# Fitting an antibody to the helices and loops of a PPR domain

A protein surface that mixes greasy side chains, charges and exposed backbone poses a chemical problem: covering the nonpolar parts also takes water away from polar groups, which then need new partners. Here that surface belongs to a PROP1-like PPR domain-containing protein from rosids, and the binder is an antibody Fv. All structures and binding changes come from a computational model, and none is measured.

Target: MAIPEHQENSKNPMKKKKTHKTPEANFLYELNSFSKSKDLKSAISLYESAISNKTRLNQQHFNTLLYLCSIFATDPESKDLALTYGFRVFDHMMALNIHYDEASITSIARLAAVKGDGDYAFEMVKKLGDYQVLPRLRTYEPALFCFCQKLEAQKAYEVEEDINKVGLSLEEPQIAALLKVSAERG

Starting binder: VH: QVQLVQSGAEVRKPGASTKVSCKASGYTFHFGFIHWVRQAPGQGLEWMGIIASNIRLITYAQKLQGRVTMTRDTSTSTVYMELSSLRSEDTAVYYCARLSFFLLIGGKSSDYWGQGTLVTVSS VL: QSVLTQPSSVSGTPGQRVTISCSGSSSDIDDYSFNWYQQLPGTAPKLLIYGNNFRASGVPDRFSGSKSGTSASLAISGLQSEDEADYYCAAREYNEPDVVFGGGTKLTVL

Folding the sequences together gives this model.
Amino acid sequence: MAIPEHQENSKNPMKKKKTHKTPEANFLYELNSFSKSKDLKSAISLYESAISNKTRLNQQHFNTLLYLCSIFATDPESKDLALTYGFRVFDHMMALNIHYDEASITSIARLAAVKGDGDYAFEMVKKLGDYQVLPRLRTYEPALFCFCQKLEAQKAYEVEEDINKVGLSLEEPQIAALLKVSAERG
Amino acid sequence: QVQLVQSGAEVRKPGASTKVSCKASGYTFHFGFIHWVRQAPGQGLEWMGIIASNIRLITYAQKLQGRVTMTRDTSTSTVYMELSSLRSEDTAVYYCARLSFFLLIGGKSSDYWGQGTLVTVSS
Amino acid sequence: QSVLTQPSSVSGTPGQRVTISCSGSSSDIDDYSFNWYQQLPGTAPKLLIYGNNFRASGVPDRFSGSKSGTSASLAISGLQSEDEADYYCAAREYNEPDVVFGGGTKLTVL
Repeated sequence: MAIPEHQENSKNPMKKKKTHKTPEANFLYELNSFSKSKDLKSAISLYESAISNKTRLNQQHFNTLLYLCSIFATDPESKDLALTYGFRVFDHMMALNIHYDEASITSIARLAAVKGDGDYAFEMVKKLGDYQVLPRLRTYEPALFCFCQKLEAQKAYEVEEDINKVGLSLEEPQIAALLKVSAERG
Repeated sequence: QVQLVQSGAEVRKPGASTKVSCKASGYTFHFGFIHWVRQAPGQGLEWMGIIASNIRLITYAQKLQGRVTMTRDTSTSTVYMELSSLRSEDTAVYYCARLSFFLLIGGKSSDYWGQGTLVTVSS
Repeated sequence: QSVLTQPSSVSGTPGQRVTISCSGSSSDIDDYSFNWYQQLPGTAPKLLIYGNNFRASGVPDRFSGSKSGTSASLAISGLQSEDEADYYCAAREYNEPDVVFGGGTKLTVL
């Protein structure tokens, strides 16, 4: 449990710990700043520094990194960097047995869809049911739009079917994409 | 599909070293981490350690600390496990594996295991 | 130093329900994830149960897992002759790289 250098001490309890920032709290503070300013390169540099310093990261840290990578993966100039680090961060979570949630999966599905891997994106959202976590429409979108863009109509219909099974309703963008793929298949 | 393909069986004398390779292949995954697990004849599974060099994480089982070294060659997608100062009780099948306990990674199965490498230590 | 204790052997007849226990003895942390593996002779282990109670792809629903604190249990209902194998539990603590395997249980189908 130990944060390498600090946690729970004792003495002088009057002067305990409220005034000291842990490396983990400082990491989150700086990461949020870079996320707000949309500065992927600085966020990655911060992440690499945390690795070198052996800062223990938690689910919130990883979700913020994954999210930031996911939004930059659609930018052609940042795509390769975002994909590289997005999947590296995900591997990091797995190596440390850190639990995922819907936000984690939405970010990973977006990264997979950018690589054209709709099957992976769809498998990830279906796995949320295994953990009794409700997916959201946004969770399904990367797989759905990926299949529609690739004109894989049968797979797009399978995503629509699963969306309906979990009680979610399609909205105009999803309906339009499904109608377009159906029309082009003729 | 992910495959882990290990090097072939080896025979070594006590006091020698063995180095087993594990090559990863498959489009969908970048191998960020690999576990090593061994199994002596008629015995159970024993975790040896994990290597995740991209995050500078290498951890060995306490029992093997000082005798085991794990390395990675990213250019060939290969990890290596070297065990030194071999004894007869190191005779085992050595597996590389990608073990995940909360499997949100897409996939076929939750784990990926190499085929195993028999290392026999005999005089 | 964490240890997972399993019975060395369990037996049953076809159609019976058997359980295999896996008992941990370490910390008071209640955040363990348990996997169960089946190993047929001469093969690598095959994942049966992950995340305490989820069946891996292709595993029949007569296999089920459960967890209580630092202990886990594998249940096999409707026992069949092909279930004769070695079974291992494995555990990981949250935010730790280490994996601990149980000693294994030989299941014999009489």

Numbering runs sequentially along each chain. Binder residues are marked HC (heavy chain) or LC (light chain), and unmarked residues are the target's. Each trial is compared with the baseline, the best design up to that point.

## Trial 1: HC K108R

HC K108, in CDR-H3, only grazes E123. With arginine in place, the binder is predicted to match the baseline. The new side chain finds no lasting partner, so keeping the positive charge probably changes little. The lysine stays.

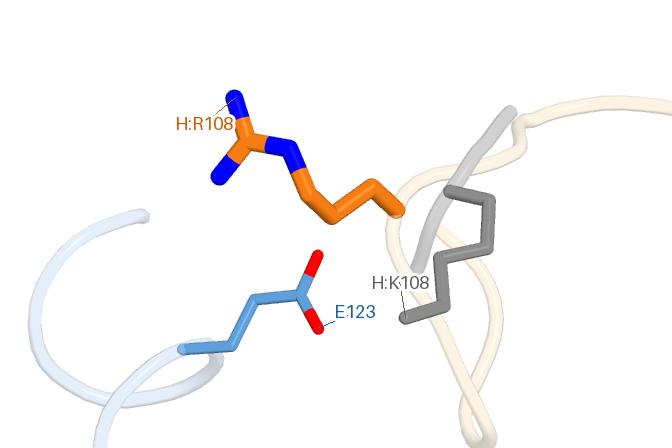
HC K108R near E123, with the old side chain gray, the new one orange and target residues blue. These views use one predicted model apiece and draw its polar contacts as dashes; the text follows the consensus of the predictions, so the two can differ.

## Trial 2: HC R56H and HC F101L

HC R56, in CDR-H2, forms a salt bridge with E48 and rests against I51, while HC F101 brushes N97. With both edits, the binder is predicted to bind far less tightly, and the pair is dropped. The model finds no reliable pose. Histidine is shorter and mostly neutral, which may cost the salt bridge, but either edit could be responsible.

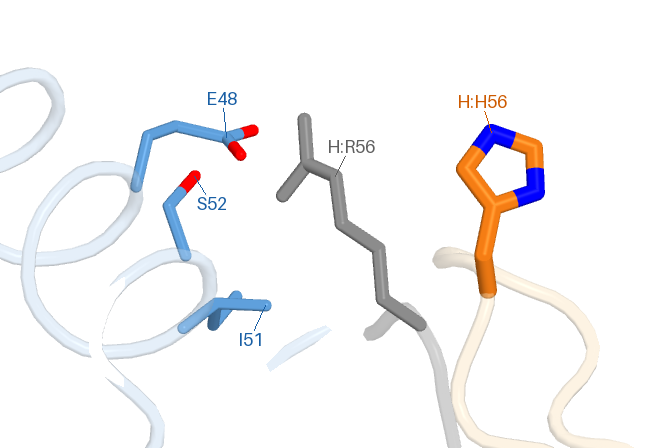
HC R56H overlaid on the baseline pose, with E48, I51 and S52.

## Trial 3: LC S33D

LC S33, in CDR-L1, hardly reaches the loop residues N97 and H99. For aspartate, the model expects binding to rise. It hydrogen-bonds to both, probably because its carboxylate reaches donors that serine cannot. Elsewhere, HC H30 settles against F87 and HC L103 loses a backbone hydrogen bond to Y131. The edit joins the baseline.

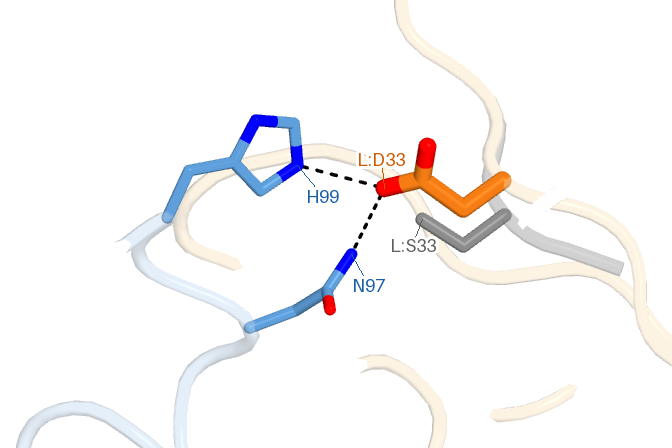
LC S33D with N97 and H99.

## Trial 4: HC I55L

HC I55, in CDR-H2, sits against the helical residues I51, R88 and H92. In predicted binding, leucine makes the binder far inferior to the baseline, and it is discarded. No convincing pose emerges. The two side chains are equally large and similarly greasy, so the position of the branch may matter.

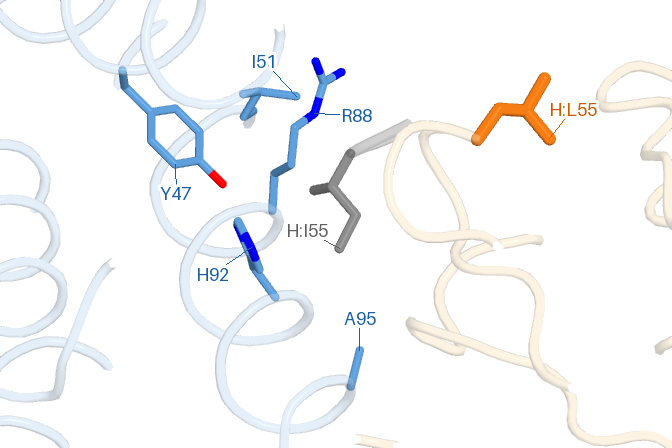
HC I55L overlaid on the baseline pose, with I51, R88 and H92.

## Trial 5: HC F33D and HC I55Q

HC F33, in CDR-H1, covers D91, M94 and A95, and HC I55 meets I51, R88 and H92. With these edits, the binder is expected to underperform the baseline badly, so neither is kept. Again the pose is uncertain. Both edits put polar groups where hydrocarbon packed, and the aspartate could repel D91, but their effects cannot be separated.

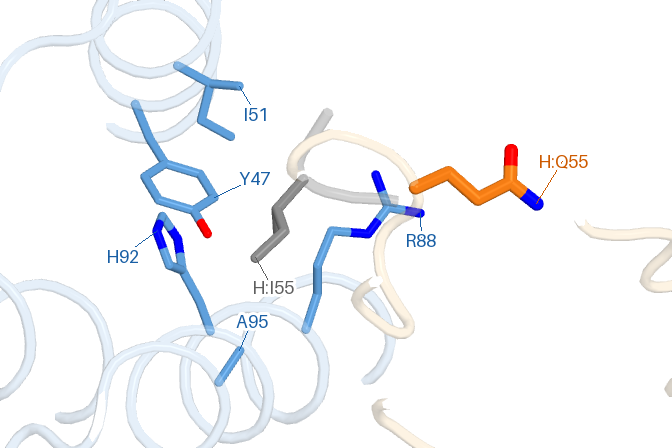
HC I55Q overlaid on the baseline pose, with I51, R88 and H92.

## Trial 6: HC R56Q and LC F54M

HC R56 engages E48 and I51, while LC F54, in CDR-L2, lies against D130 and Y131. The edited binder is predicted to bind much less tightly, and the baseline stands. The pose shifts: the glutamine moves to F87, R88 and D91, the methionine has no stable contact, and HC R98 loses its salt bridge to D91. Changing both edges of the site may have unseated the antibody.

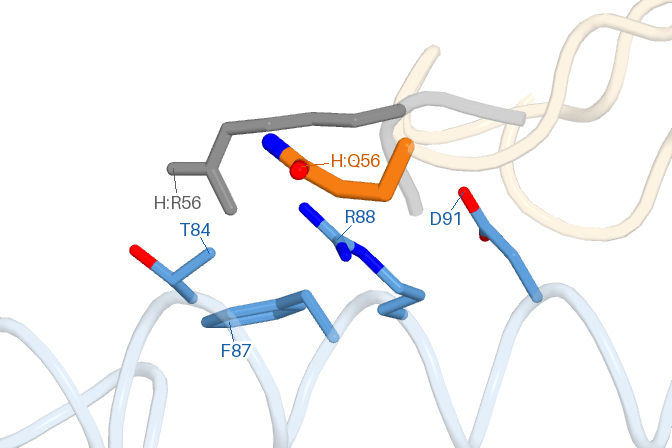
HC R56Q with F87, R88 and D91, the old binder overlaid on the new pose.

## Trial 7: HC I55V

HC I55 still rests on I51, R88 and H92. For valine, the model expects binding to fall steeply and offers no trustworthy pose. Valine keeps isoleucine's branch point but lacks one carbon. Taken with the leucine result, this suggests that both shape and reach matter, and isoleucine stays.

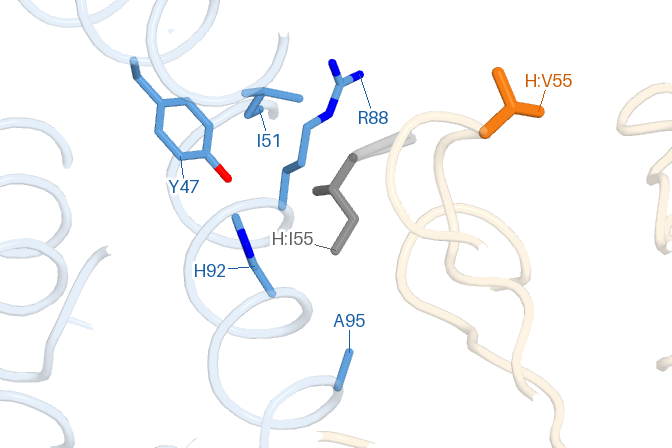
HC I55V overlaid on the baseline pose, with I51, R88 and H92.

## Trial 8: HC F33L and HC F102M

HC F33 covers D91, M94 and A95. HC F102, in CDR-H3, nestles against H99, Y100 and Y131, with a backbone hydrogen bond to the last. The two edits are predicted to make the binder inferior to the baseline, and are set aside. Leucine retains M94 and A95, and methionine only H99, while CDR-H2 loses touch with I51. Flat rings probably cover these surfaces better, though neither edit is tested alone.

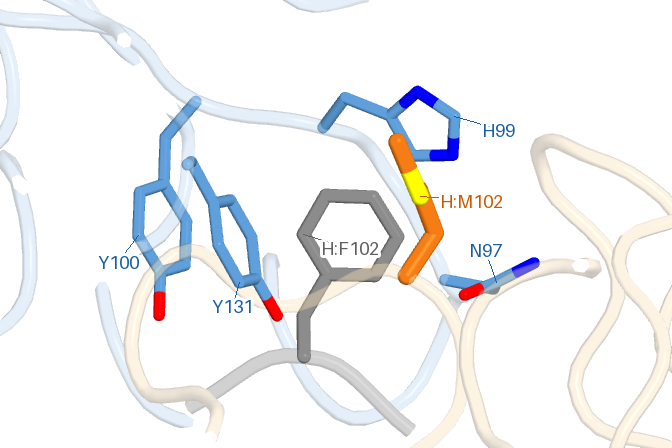
HC F102M with H99, Y100 and Y131.

## Trial 9: HC K108R and LC R92Q

HC K108 has no consistent contact. LC R92, in CDR-L3, touches N97 and hydrogen-bonds to the backbone of M94 and A95. With both edits in place, the binder is predicted to outbind the baseline, and both carry forward. HC R108 now forms a salt bridge with D117. LC Q92 keeps the A95 bond and adds one from its backbone to N97, so a neutral amide seems sufficient here. HC K108R alone made no clear difference on an earlier baseline, so the gain may come from the glutamine or the combination.

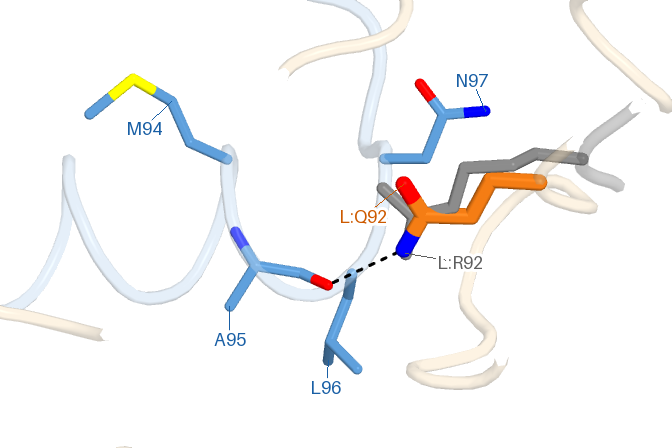
LC R92Q with M94, A95 and N97.

## Trial 10: HC R56P and HC F102W

HC R56 contacts E48, I51 and now S52, while HC F102 meets H99, Y100 and Y131. With these edits, the binder is expected to bind about as tightly, and the baseline is unchanged. Proline holds only I51, and tryptophan preserves the phenylalanine's contacts. The E48 salt bridge may be dispensable here, or the larger ring may offset its loss.

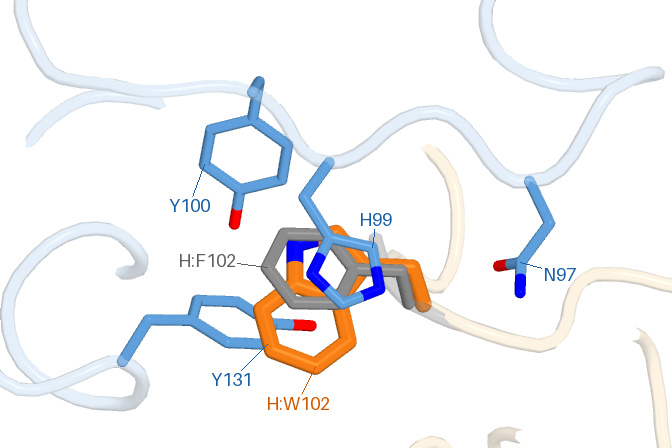
HC F102W with H99, Y100 and Y131.

## Trial 11: LC Y94E

LC Y94, in CDR-L3, leans on I98 and H99. For glutamate, the model expects binding to hold, and the edit is not adopted. Glutamate touches both residues and adds a hydrogen bond to the H99 backbone, which perhaps just repays the cost of partly burying a charge.

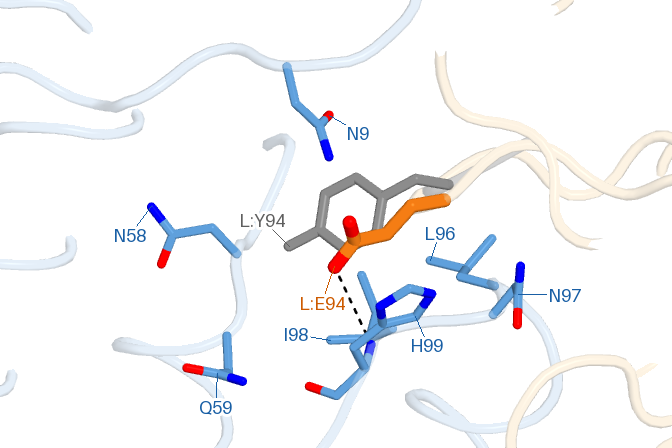
LC Y94E with I98 and H99.

## Trial 12: HC F29Y and LC Y94E

HC F29, in CDR-H1, lies against F87 and Y120, and LC Y94 against I98 and H99. In computed binding, the two edits make the binder superior to the baseline, and both are kept. Tyrosine retains the ring contacts and hydrogen-bonds to D117, while glutamate again bonds to the H99 backbone. HC H30 gains contacts with F90, M94 and Y120, although HC R98 loses its salt bridge to D91. Since LC Y94E alone changed little on this same baseline, the tyrosine's hydroxyl is the likelier source of the gain.

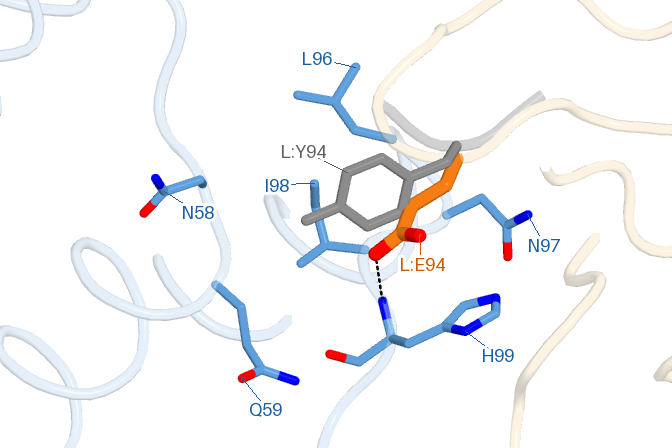
LC Y94E with I98 and H99.

## Trial 13: HC R56P and LC E96S

HC R56 engages E48, I51 and S52. LC E96, in CDR-L3, forms a salt bridge with the target's own R56 and a backbone hydrogen bond with L96. With both edits, the binder is expected to underperform the baseline, and neither is retained. Proline keeps I51 and serine keeps the backbone bond, but the salt bridges disappear, as do the HC G32 and HC F33 contacts with D91. Proline was tolerated in trial 10, so the serine, or the combined loss of charge pairs, may be responsible.

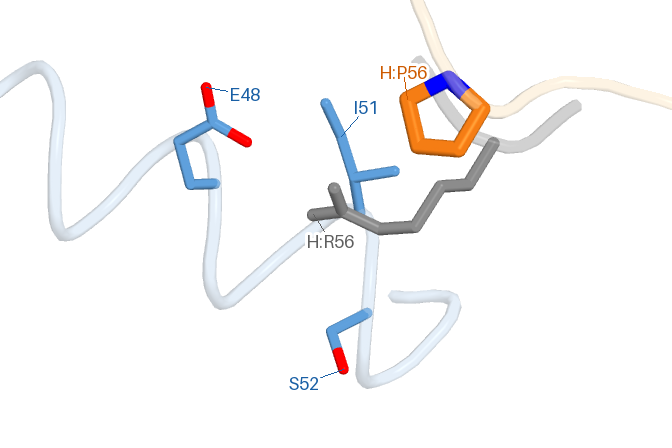
HC R56P with E48, I51 and S52.

## Trial 14: HC G106L

HC G106, in CDR-H3, skims E123 and K127. With leucine, the binder is predicted to bind less tightly, so glycine stays. Leucine reaches Y120, a contact that does not explain the loss. The loop may need glycine's backbone freedom.

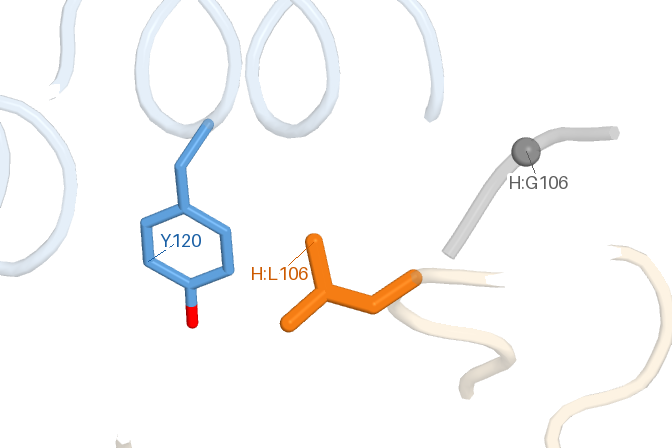
HC G106L with Y120, the old binder overlaid on the new pose.

## What this target wants from a binder

The best design comes from trial 12 and carries HC F29Y, HC K108R, LC S33D, LC R92Q and LC Y94E. It is predicted to bind far better than the starting antibody, with a confidently modelled interface.

Final binder: VH: QVQLVQSGAEVRKPGASTKVSCKASGYTYHFGFIHWVRQAPGQGLEWMGIIASNIRLITYAQKLQGRVTMTRDTSTSTVYMELSSLRSEDTAVYYCARLSFFLLIGGRSSDYWGQGTLVTVSS VL: QSVLTQPSSVSGTPGQRVTISCSGSSSDIDDYDFNWYQQLPGTAPKLLIYGNNFRASGVPDRFSGSKSGTSASLAISGLQSEDEADYYCAAQEENEPDVVFGGGTKLTVL

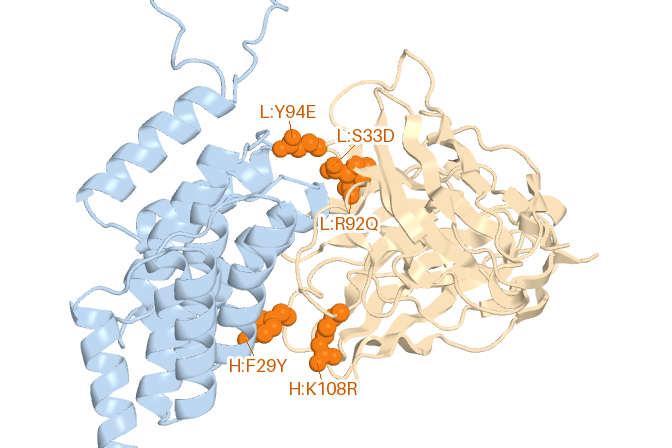
The final complex, with the target pale blue, the binder pale orange and the changed side chains as orange spheres.

On the helices, the predictions favor closely fitted packing: isoleucine at HC 55 against I51, R88 and H92, phenylalanine at HC 33 over M94 and A95, and tyrosine at HC 29 to touch F87 and Y120 while bonding to D117. An aromatic ring at HC 102 suits H99, Y100 and Y131.

Around N97 and H99, they favor hydrogen-bonding partners: aspartate at LC 33 and probably glutamine at LC 92, with glutamate acceptable at LC 94.

They argue against even conservative swaps at HC 55 and against leucine at HC 106. More tentatively, because the evidence comes from paired edits, they discourage removing the rings at HC 33, HC 102 and LC 54, or giving up the salt bridges of HC R56 and LC E96 together.